# Substitutions in a minibinder for a PRC-barrel protein

The target is a PRC-barrel domain-containing protein from Alkaliphilus.

Target sequence: MIKETDFIRLPILKEDHEPLSYEIKDIIYCFKDFRILGLYLQQINSIKYTKILPYTKIKNITEEGILIYSINDIVDVDEIAEIKDAINNKSVIGYEIYSNTGGIIGVVKDALLQIRSGKVLGFIMSEGLFDDLVNGYSFLPLVEGINFYEYKIMLNNEEQLKILPQQGGLKKMLGIDR

Starting binder sequence: QLSREEAAEAFYFFLFKNGKHFSEEEEEEFEELVEKILDENSDENGFVELSEETVDAIEAYFYEFLESAQ

The two are predicted to dock like this:
């Protein structure tokens, strides 16, 4: 498990573990099942050339970096129809999170990613400056009933009840602690 | 009353906030552990029943797992 903000800082590595001259500019998601389709890459020292690394072409992910099978797996956006169709479905960090009644619940600060599948487990969110100081960030598990719009996320009331506190032990997260 | 999914989500977040990044192999090992705990504590309807004592034991075991993974 890794935070999106830590994941995008990892170097891209060849089979021999030599770093490639690419950086991750964004992540392309499938919003239907909220998983990573690919990495939006920019060649270092070149703002004109953007490439895609399909998530299925990643061999291994460690603290060292993102190991790929071949440099030839880094392709143009239009070579993969599913990724081309999803090209605008990028990171939601900074999105405001709303209840179904229109009240703001919080702001996305990060996403928690499952390395093996590329699934998004949920969002780390701020509920406000005072709540952040007292309780830290909260966790919103990514479940059915979360809807994505331009610059915002909409919850139904039932999904709002699944928000997990960062502070406290496992009993508090499970709702067993009085 | 907890669903199996709700309990799993709490277990994953607990390990995330108290651990560091996992390899794909460590992630798989953790998922197997979580599934075993849920299997041992779920009823026939897929609801999870956890006493405070059982949760304290799970929490202690998660801290041991995190230490061995580092």
């Amino acid at each position: 498990m890794i935070k999106e903000t830590d994941f995008i800082r990892l170097p891209i590595l060849k089979e021999d573990h030599e770093p490639l001259s690419y950086e991750i500019k964004d992540i392309i998601y499938c919003f239907k099942d909220f998983r990573i389709l690919g990495l939006y890459l920019q060649q270092i020292n070149s703002i004109k050339y953007t490439k895609i690394l399909p998530y299925t072409k990643i061999k291994n992910i460690t603290e060292e970096g993102i190991l790929i099978y071949s440099i030839n797996d880094i392709v143009d956006v239009d070579e993969i129809a599913e990724i081309k169709d999803a090209i605008n479905n990028k990171s939601v960090i900074g999105y405001e999170i709303y209840s179904n009644t229109g009240g703001i619940i919080g702001v996305v600060k990060d996403a928690l990613l499952q390395i093996r599948s590329g699934k998004v487990l949920g969002f780390i969110m701020s509920e406000g400056l005072f709540d952040d100081l007292v309780n830290g960030y909260s966790f919103l598990p990514l479940v059915e009933g979360i809807n994505f719009y331009e610059y915002k996320i909409m919850l139904n009331n039932e999904e709002q009840l699944k928000i997990l506190p960062q502070q406290g032990g496992l009993k508090k997260m499970l709702g067993i602690d009085r | 009353q907890l669903s199996r999914e709700e309990a799993a989500e709490a277990f994953y977040f607990f390990l995330f906030k108290n651990g560091k990044h996992f390899s794909e192999e460590e992630e798989e090992e953790f998922e197997e552990l979580v599934e075993k705990i849920l299997d041992e504590n779920s009823d026939e309807n897929g609801f999870v029943e956890l006493s405070e004592e059982t949760v304290d034991a799970i929490e202690a075991y998660f801290y041991e797992f995190l230490e061995s993974a580092q």

All structures and binding outcomes here are computed predictions, not experimental measurements.

## 1. L15→S

Is the binder mutant L15→S worth pursuing for predicted binding?

Prediction: Not for binding, which is about unchanged, so the starting sequence remains the working design. L15, in helix 1, only grazes target M1, and serine does the same. Binder E59 gains a hydrogen bond to the backbone of target L170, without evident benefit. The leucine probably contributes little to the interface.

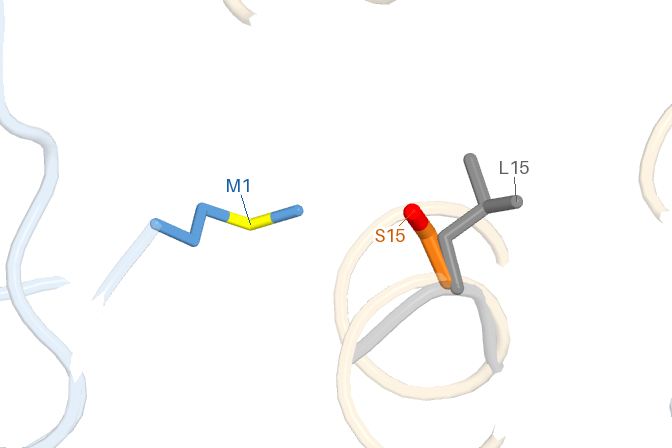
L15→S beside target M1, with the old side chain in gray, the new one in orange and the target in blue. Only one of the repeated predictions is pictured each time, with dashes for its possible hydrogen bonds; the text goes by what most predictions agree on, which may be fewer bonds.

## 2. F16→E

Does F16→E leave predicted binding intact?

Prediction: No, it impairs binding severely, and F16 stays. This helix 1 ring rests against target K3, L112 and I124, whereas the mutant cannot be placed reliably on the target. Glutamate might complement the lysine, but replacing an aromatic ring with a charge beside leucine and isoleucine is likely to be costly.

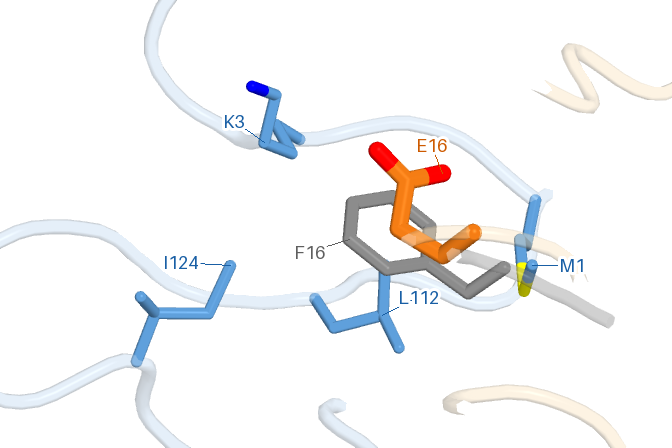
F16→E with target M1, K3, L112 and I124.

## 3. D56→F

What is D56→F expected to do to binding?

Prediction: It impairs binding and is not kept. D56, in helix 3, lies against target K171 and forms a salt bridge with it. The mutant's modelled placement is uncertain, so its contacts are unknown. Phenylalanine cannot supply the charge pairing, which plausibly accounts for the loss.

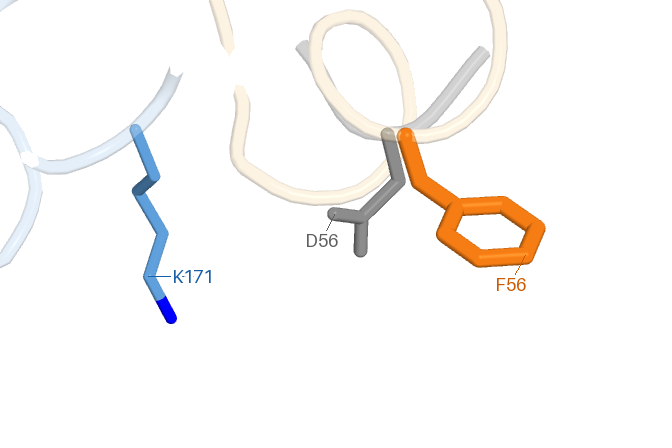
D56→F with target K171.

## 4. E27→V

True or false: would E27→V cost the binder some of its predicted binding?

Prediction: True, much of it is lost, and E27 stays. From helix 2, the glutamate hydrogen-bonds to the backbone of target M1, I115 and R116 and lies against Q114 and I115. No dependable complex emerges with valine. Its short, nonpolar side chain cannot accept hydrogen bonds, which suggests that a polar anchor has been removed.

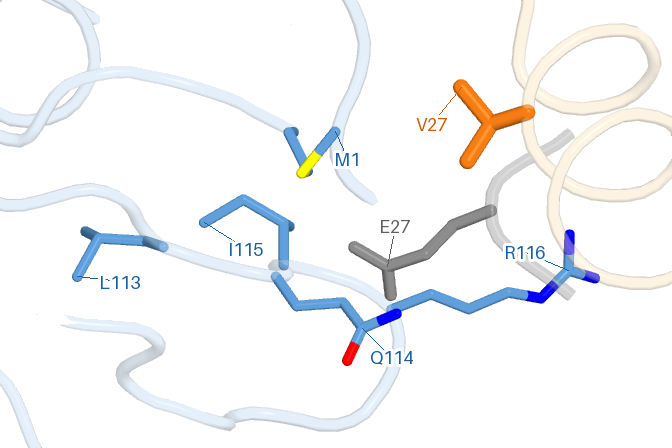
E27→V with target M1, L113, Q114, I115 and R116.

## 5. E52→R

Would E52→R disrupt modelled binding to the target?

Prediction: Yes, binding is weakened, and the substitution is dropped. E52, in helix 3, touches target K171 and I176, while the mutant's position is too uncertain to assign contacts. One possible cause is that arginine brings a positive charge near the target's lysine.

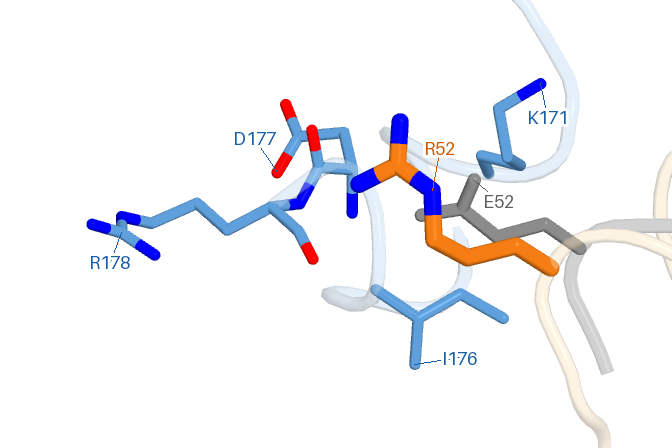
E52→R with target K171, I176, D177 and R178.

## 6. E24→W

Does E24→W strengthen predicted binding?

Prediction: Yes, it strengthens binding, and W24 enters the working design. Glutamate at this helix 2 position touches target I115 and R116. Tryptophan keeps both and also reaches target I58, K59, N60 and I61, so its broad ring probably helps by covering more surface.

Nearby, binder Y12 gains a hydrogen bond to target Q114, and the backbone of binder F22 gains one to the backbone of target M1. Binder H21 no longer rests against target D6.

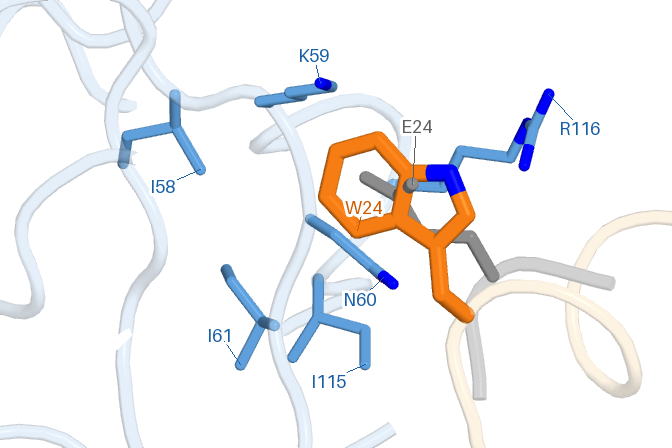
E24→W with target I58, K59, N60, I61, I115 and R116.

## 7. F13→L

Is the F13→L mutant worth pursuing for predicted binding?

Prediction: Not for binding, which stays about level, so the working design keeps F13. This helix 1 ring meets target F139, L164, Q166 and M173, and leucine retains all but Q166.

Binder A10 now touches target M173, and binder E59 hydrogen-bonds to the backbone of target L170. Binder L2, E9 and K17 lose their packing with target L174, P141 and Q166, respectively. In this setting the gains and losses may roughly cancel.

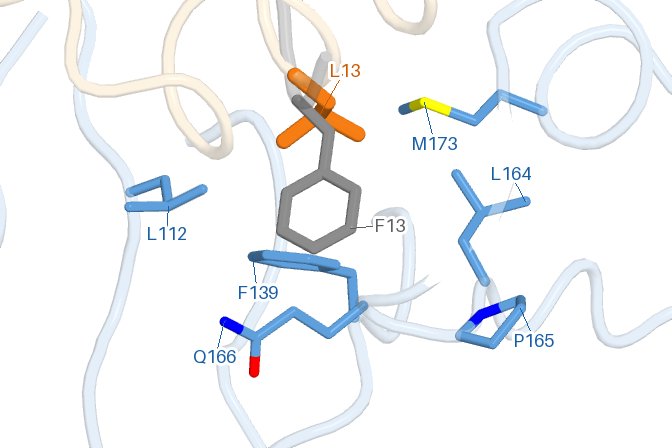
F13→L with target residues including F139, L164, Q166 and M173.

## 8. E9→N and F22→L

Do E9→N and F22→L together leave predicted binding intact?

Prediction: Yes, and they improve it, so both join the working design. In helix 1, N9 touches target P141 as glutamate did. In the following loop, L22 preserves phenylalanine's packing and backbone hydrogen bond with target M1. Binder E59 gains a hydrogen bond to the backbone of target L170, but that bond also appears in mutants with no benefit. The contacts do not explain the improvement, and neither substitution can be credited alone.

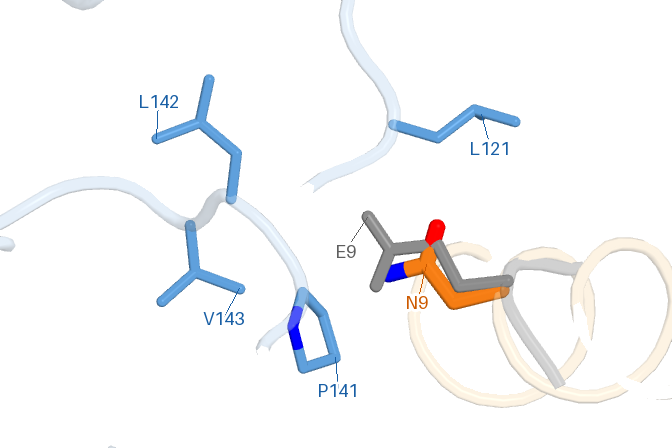
E9→N with target L121, P141, L142 and V143.

## 9. F13→L

What is F13→L expected to do to binding now that N9 and L22 are present?

Prediction: It impairs binding, and F13 stays. Leucine again holds target F139, L164 and M173 while giving up Q166. Binder F11 and L50 gain contact with target L174, and binder N9 loses target P141.

The contact changes at position 13 match those in mutant 7, so they do not explain the different result. A substitution tolerated in one sequence can carry a cost in a closely related one.

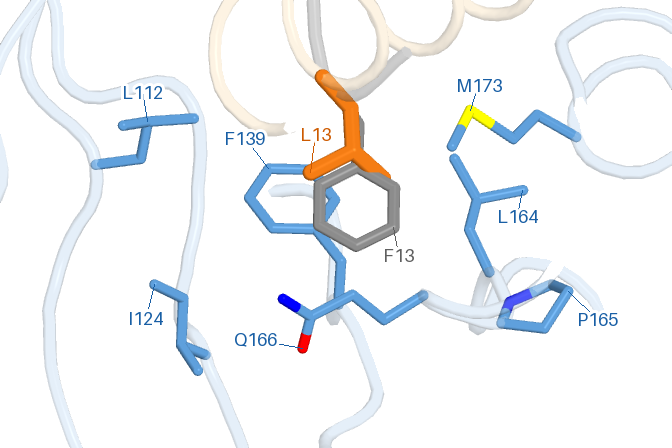
F13→L with target residues including I124, F139, L164, Q166 and M173.

## 10. A10→I and F13→Y

True or false: would A10→I with F13→Y cost the binder some of its predicted binding?

Prediction: False; it gains binding, and both helix 1 substitutions are carried forward. A10 touches only target L174, whereas isoleucine also reaches P141 and M173. Y13 keeps an aromatic ring against target F139, L164 and M173, though both it and binder K17 stop packing against target Q166.

Binder N9 leaves target P141 for L121, hydrogen-bonding to its backbone, and binder E6 meets target V143. Fuller nonpolar packing at position 10 is a plausible contributor, but neither substitution is tested alone.

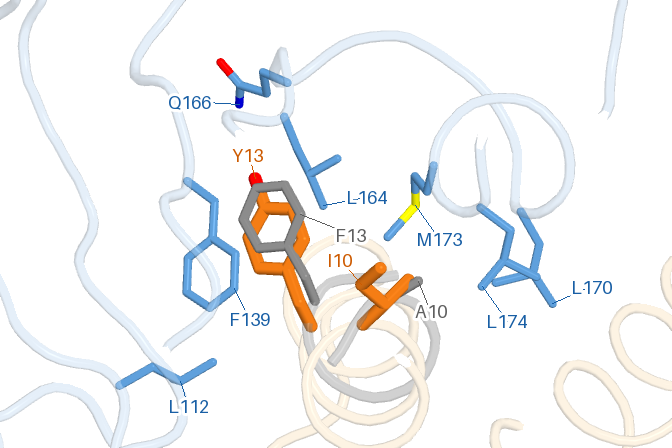
A10→I and F13→Y with target residues including F139, L164, M173 and L174.

## 11. L2→Y and E52→Q

Would L2→Y with E52→Q disrupt modelled binding?

Prediction: No, binding looks undisturbed, but neither substitution is adopted. Near the binder's N terminus, L2 only brushes target L174. Tyrosine settles against it and hydrogen-bonds to the backbone of target M173 and L174. In helix 3, Q52 touches target K171 as glutamate did.

Binder I10 gains target L164, while binder F11 loses target L174. Added hydrogen bonds evidently do not guarantee a net gain. Position 52 may tolerate a neutral side chain better than arginine, although Y2 could be masking a cost.

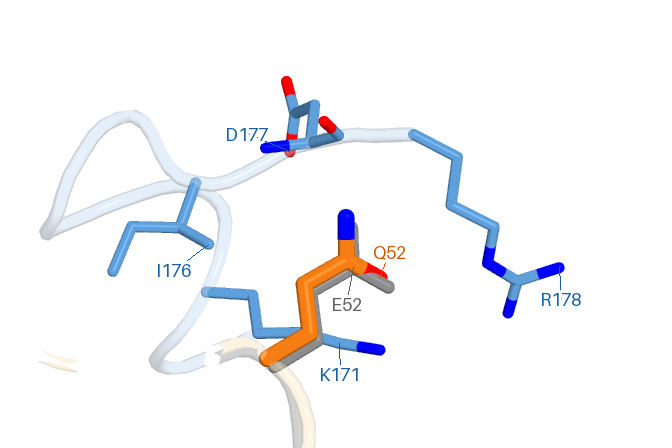
E52→Q with target K171, I176, D177 and R178.

## 12. F11→R

Does F11→R strengthen predicted binding?

Prediction: No, binding gets much weaker, and F11 stays. The helix 1 phenylalanine lies against target L170 and L174, whereas arginine merely skims target L121, and the binder shifts on the target.

Binder Y12, Y13 and F16 pick up target F139, L170 and Q166, respectively. Binder E6 loses target V143 and its salt bridge with K162, and binder N9 loses its hydrogen bond to target L121. A charged side chain probably suits the leucine patch poorly, and the ring may help hold the helix in place.

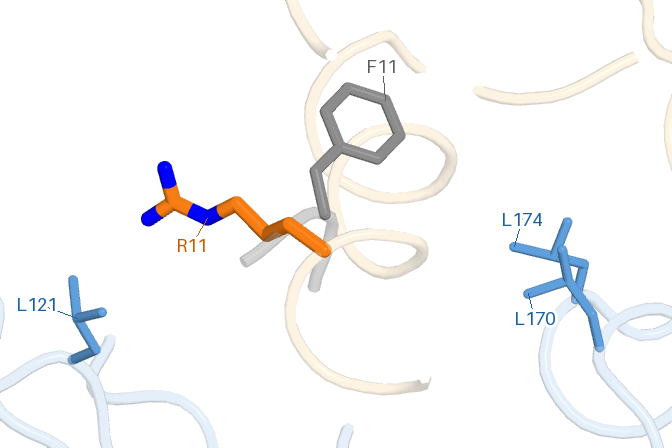
F11→R with target L121, L170 and L174.

## 13. S23→E and E59→V

Is the mutant with S23→E and E59→V worth pursuing for predicted binding?

Prediction: No, it binds worse, and both are dropped. Binder S23, in a loop, lightly touches target I115, while glutamate there sits near the like charge of target E63. In helix 3, V59 keeps glutamate's contact with target L170, but binder I58 loses its own. Charge repulsion, poorer packing or both could be responsible.

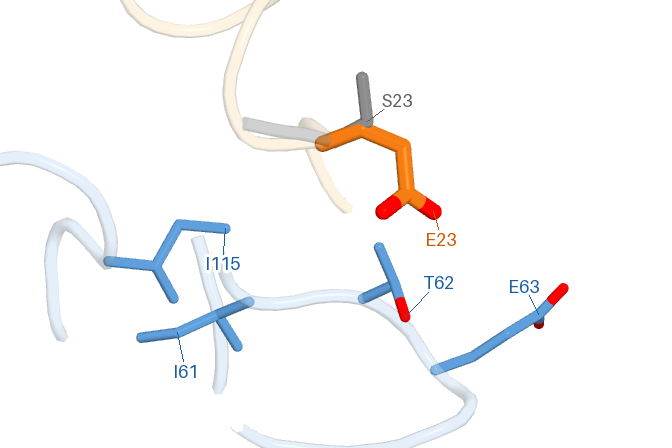
S23→E with target I61, T62, E63 and I115.

## 14. V55→A

Does V55→A leave predicted binding intact?

Prediction: Yes, and it improves it, so A55 enters the working design. Valine in helix 3 touches target L170, K171 and L174. Alanine keeps K171 and exchanges the leucines for target I176.

Binder L2, E6 and I10 gain contact with target L174, L161 and I163, respectively. Binder E6 loses its salt bridge with target K162, and binder K17 loses hydrogen bonds to the backbone of target Q166 and G168. The smaller side chain may let the surfaces settle into a fit that outweighs those polar losses.

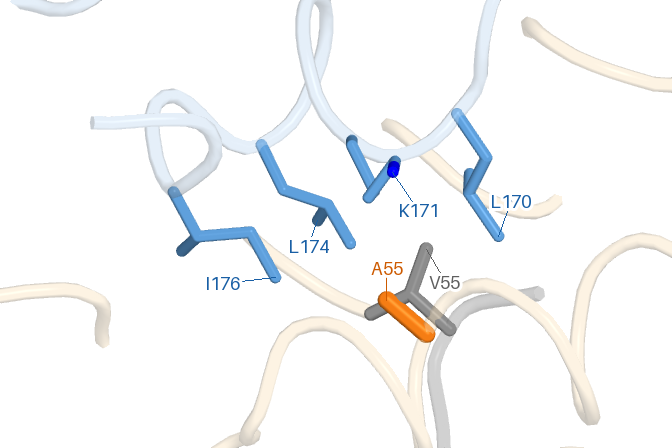
V55→A with target L170, K171, L174 and I176.

## 15. E28→K and F47→E

What are E28→K and F47→E together expected to do to binding?

Prediction: They impair binding, and neither is kept. E28, in helix 2, forms a salt bridge with target R116. Lysine still touches that arginine but sets positive charge against positive charge. Binder position 47, in a loop, has no consistent target contact with either side chain.

Binder E6 regains its salt bridge with target K162 but loses L161. Binder K17 regains its hydrogen bond to target Q166, and binder I10 loses target P141 and I163. The charge reversal is a likely cause, though F47→E might also affect the binder's own fold.

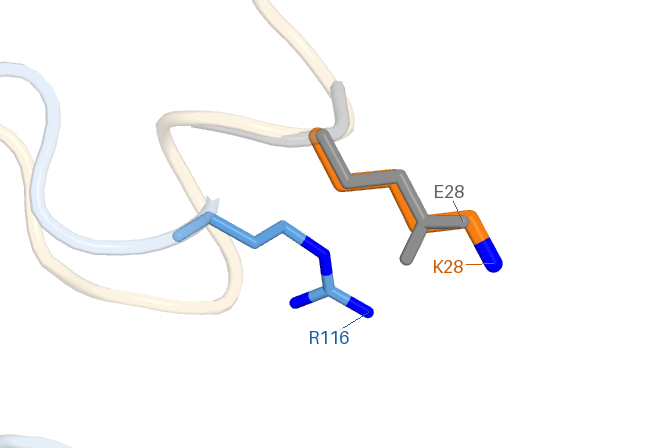
E28→K with target R116.

## What this target wants from a binder

The best design is mutant 14, which carries E9→N, A10→I, F13→Y, F22→L, E24→W and V55→A. It is predicted to bind far better than the starting design, and its interface is modelled with confidence.

Final binder sequence: QLSREEAANIFYYFLFKNGKHLSWEEEEEFEELVEKILDENSDENGFVELSEETADAIEAYFYEFLESAQ

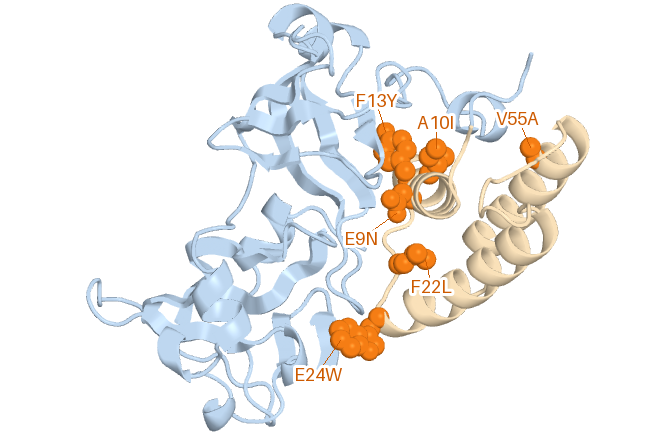
The whole final complex, with the target in pale blue, the binder in pale orange and side chains that differ from the start as orange spheres.

In helix 1, the predictions favor large, mostly nonpolar side chains. Binder F11 and F14 cover the target helix around L170, and binder F16 meets target L112 and I124. Binder I10 and Y13, adopted as a pair, cover target F139, P141, I163 and M173. N9 and the loop residue L22, also adopted together, hydrogen-bond to the target's backbone.

In helix 2, they favor a broad aromatic ring at position 24, spanning target I58 to I61, I115 and R116. They also favor glutamate at 27 for hydrogen bonds to the target's backbone, and probably an acid at 28 opposite target R116. In helix 3, they favor a small residue at 55, an acid at 56 and an acidic or perhaps neutral polar residue at 52, all beside target K171.

The predictions argue against charged replacements for binder F11 or F16, nonpolar replacements for E27 or D56, and leucine at 13 once N9 and L22 are present. They also suggest avoiding positive charge near target K171 and, less certainly because the evidence comes from paired substitutions, like charges near target R116 or E63.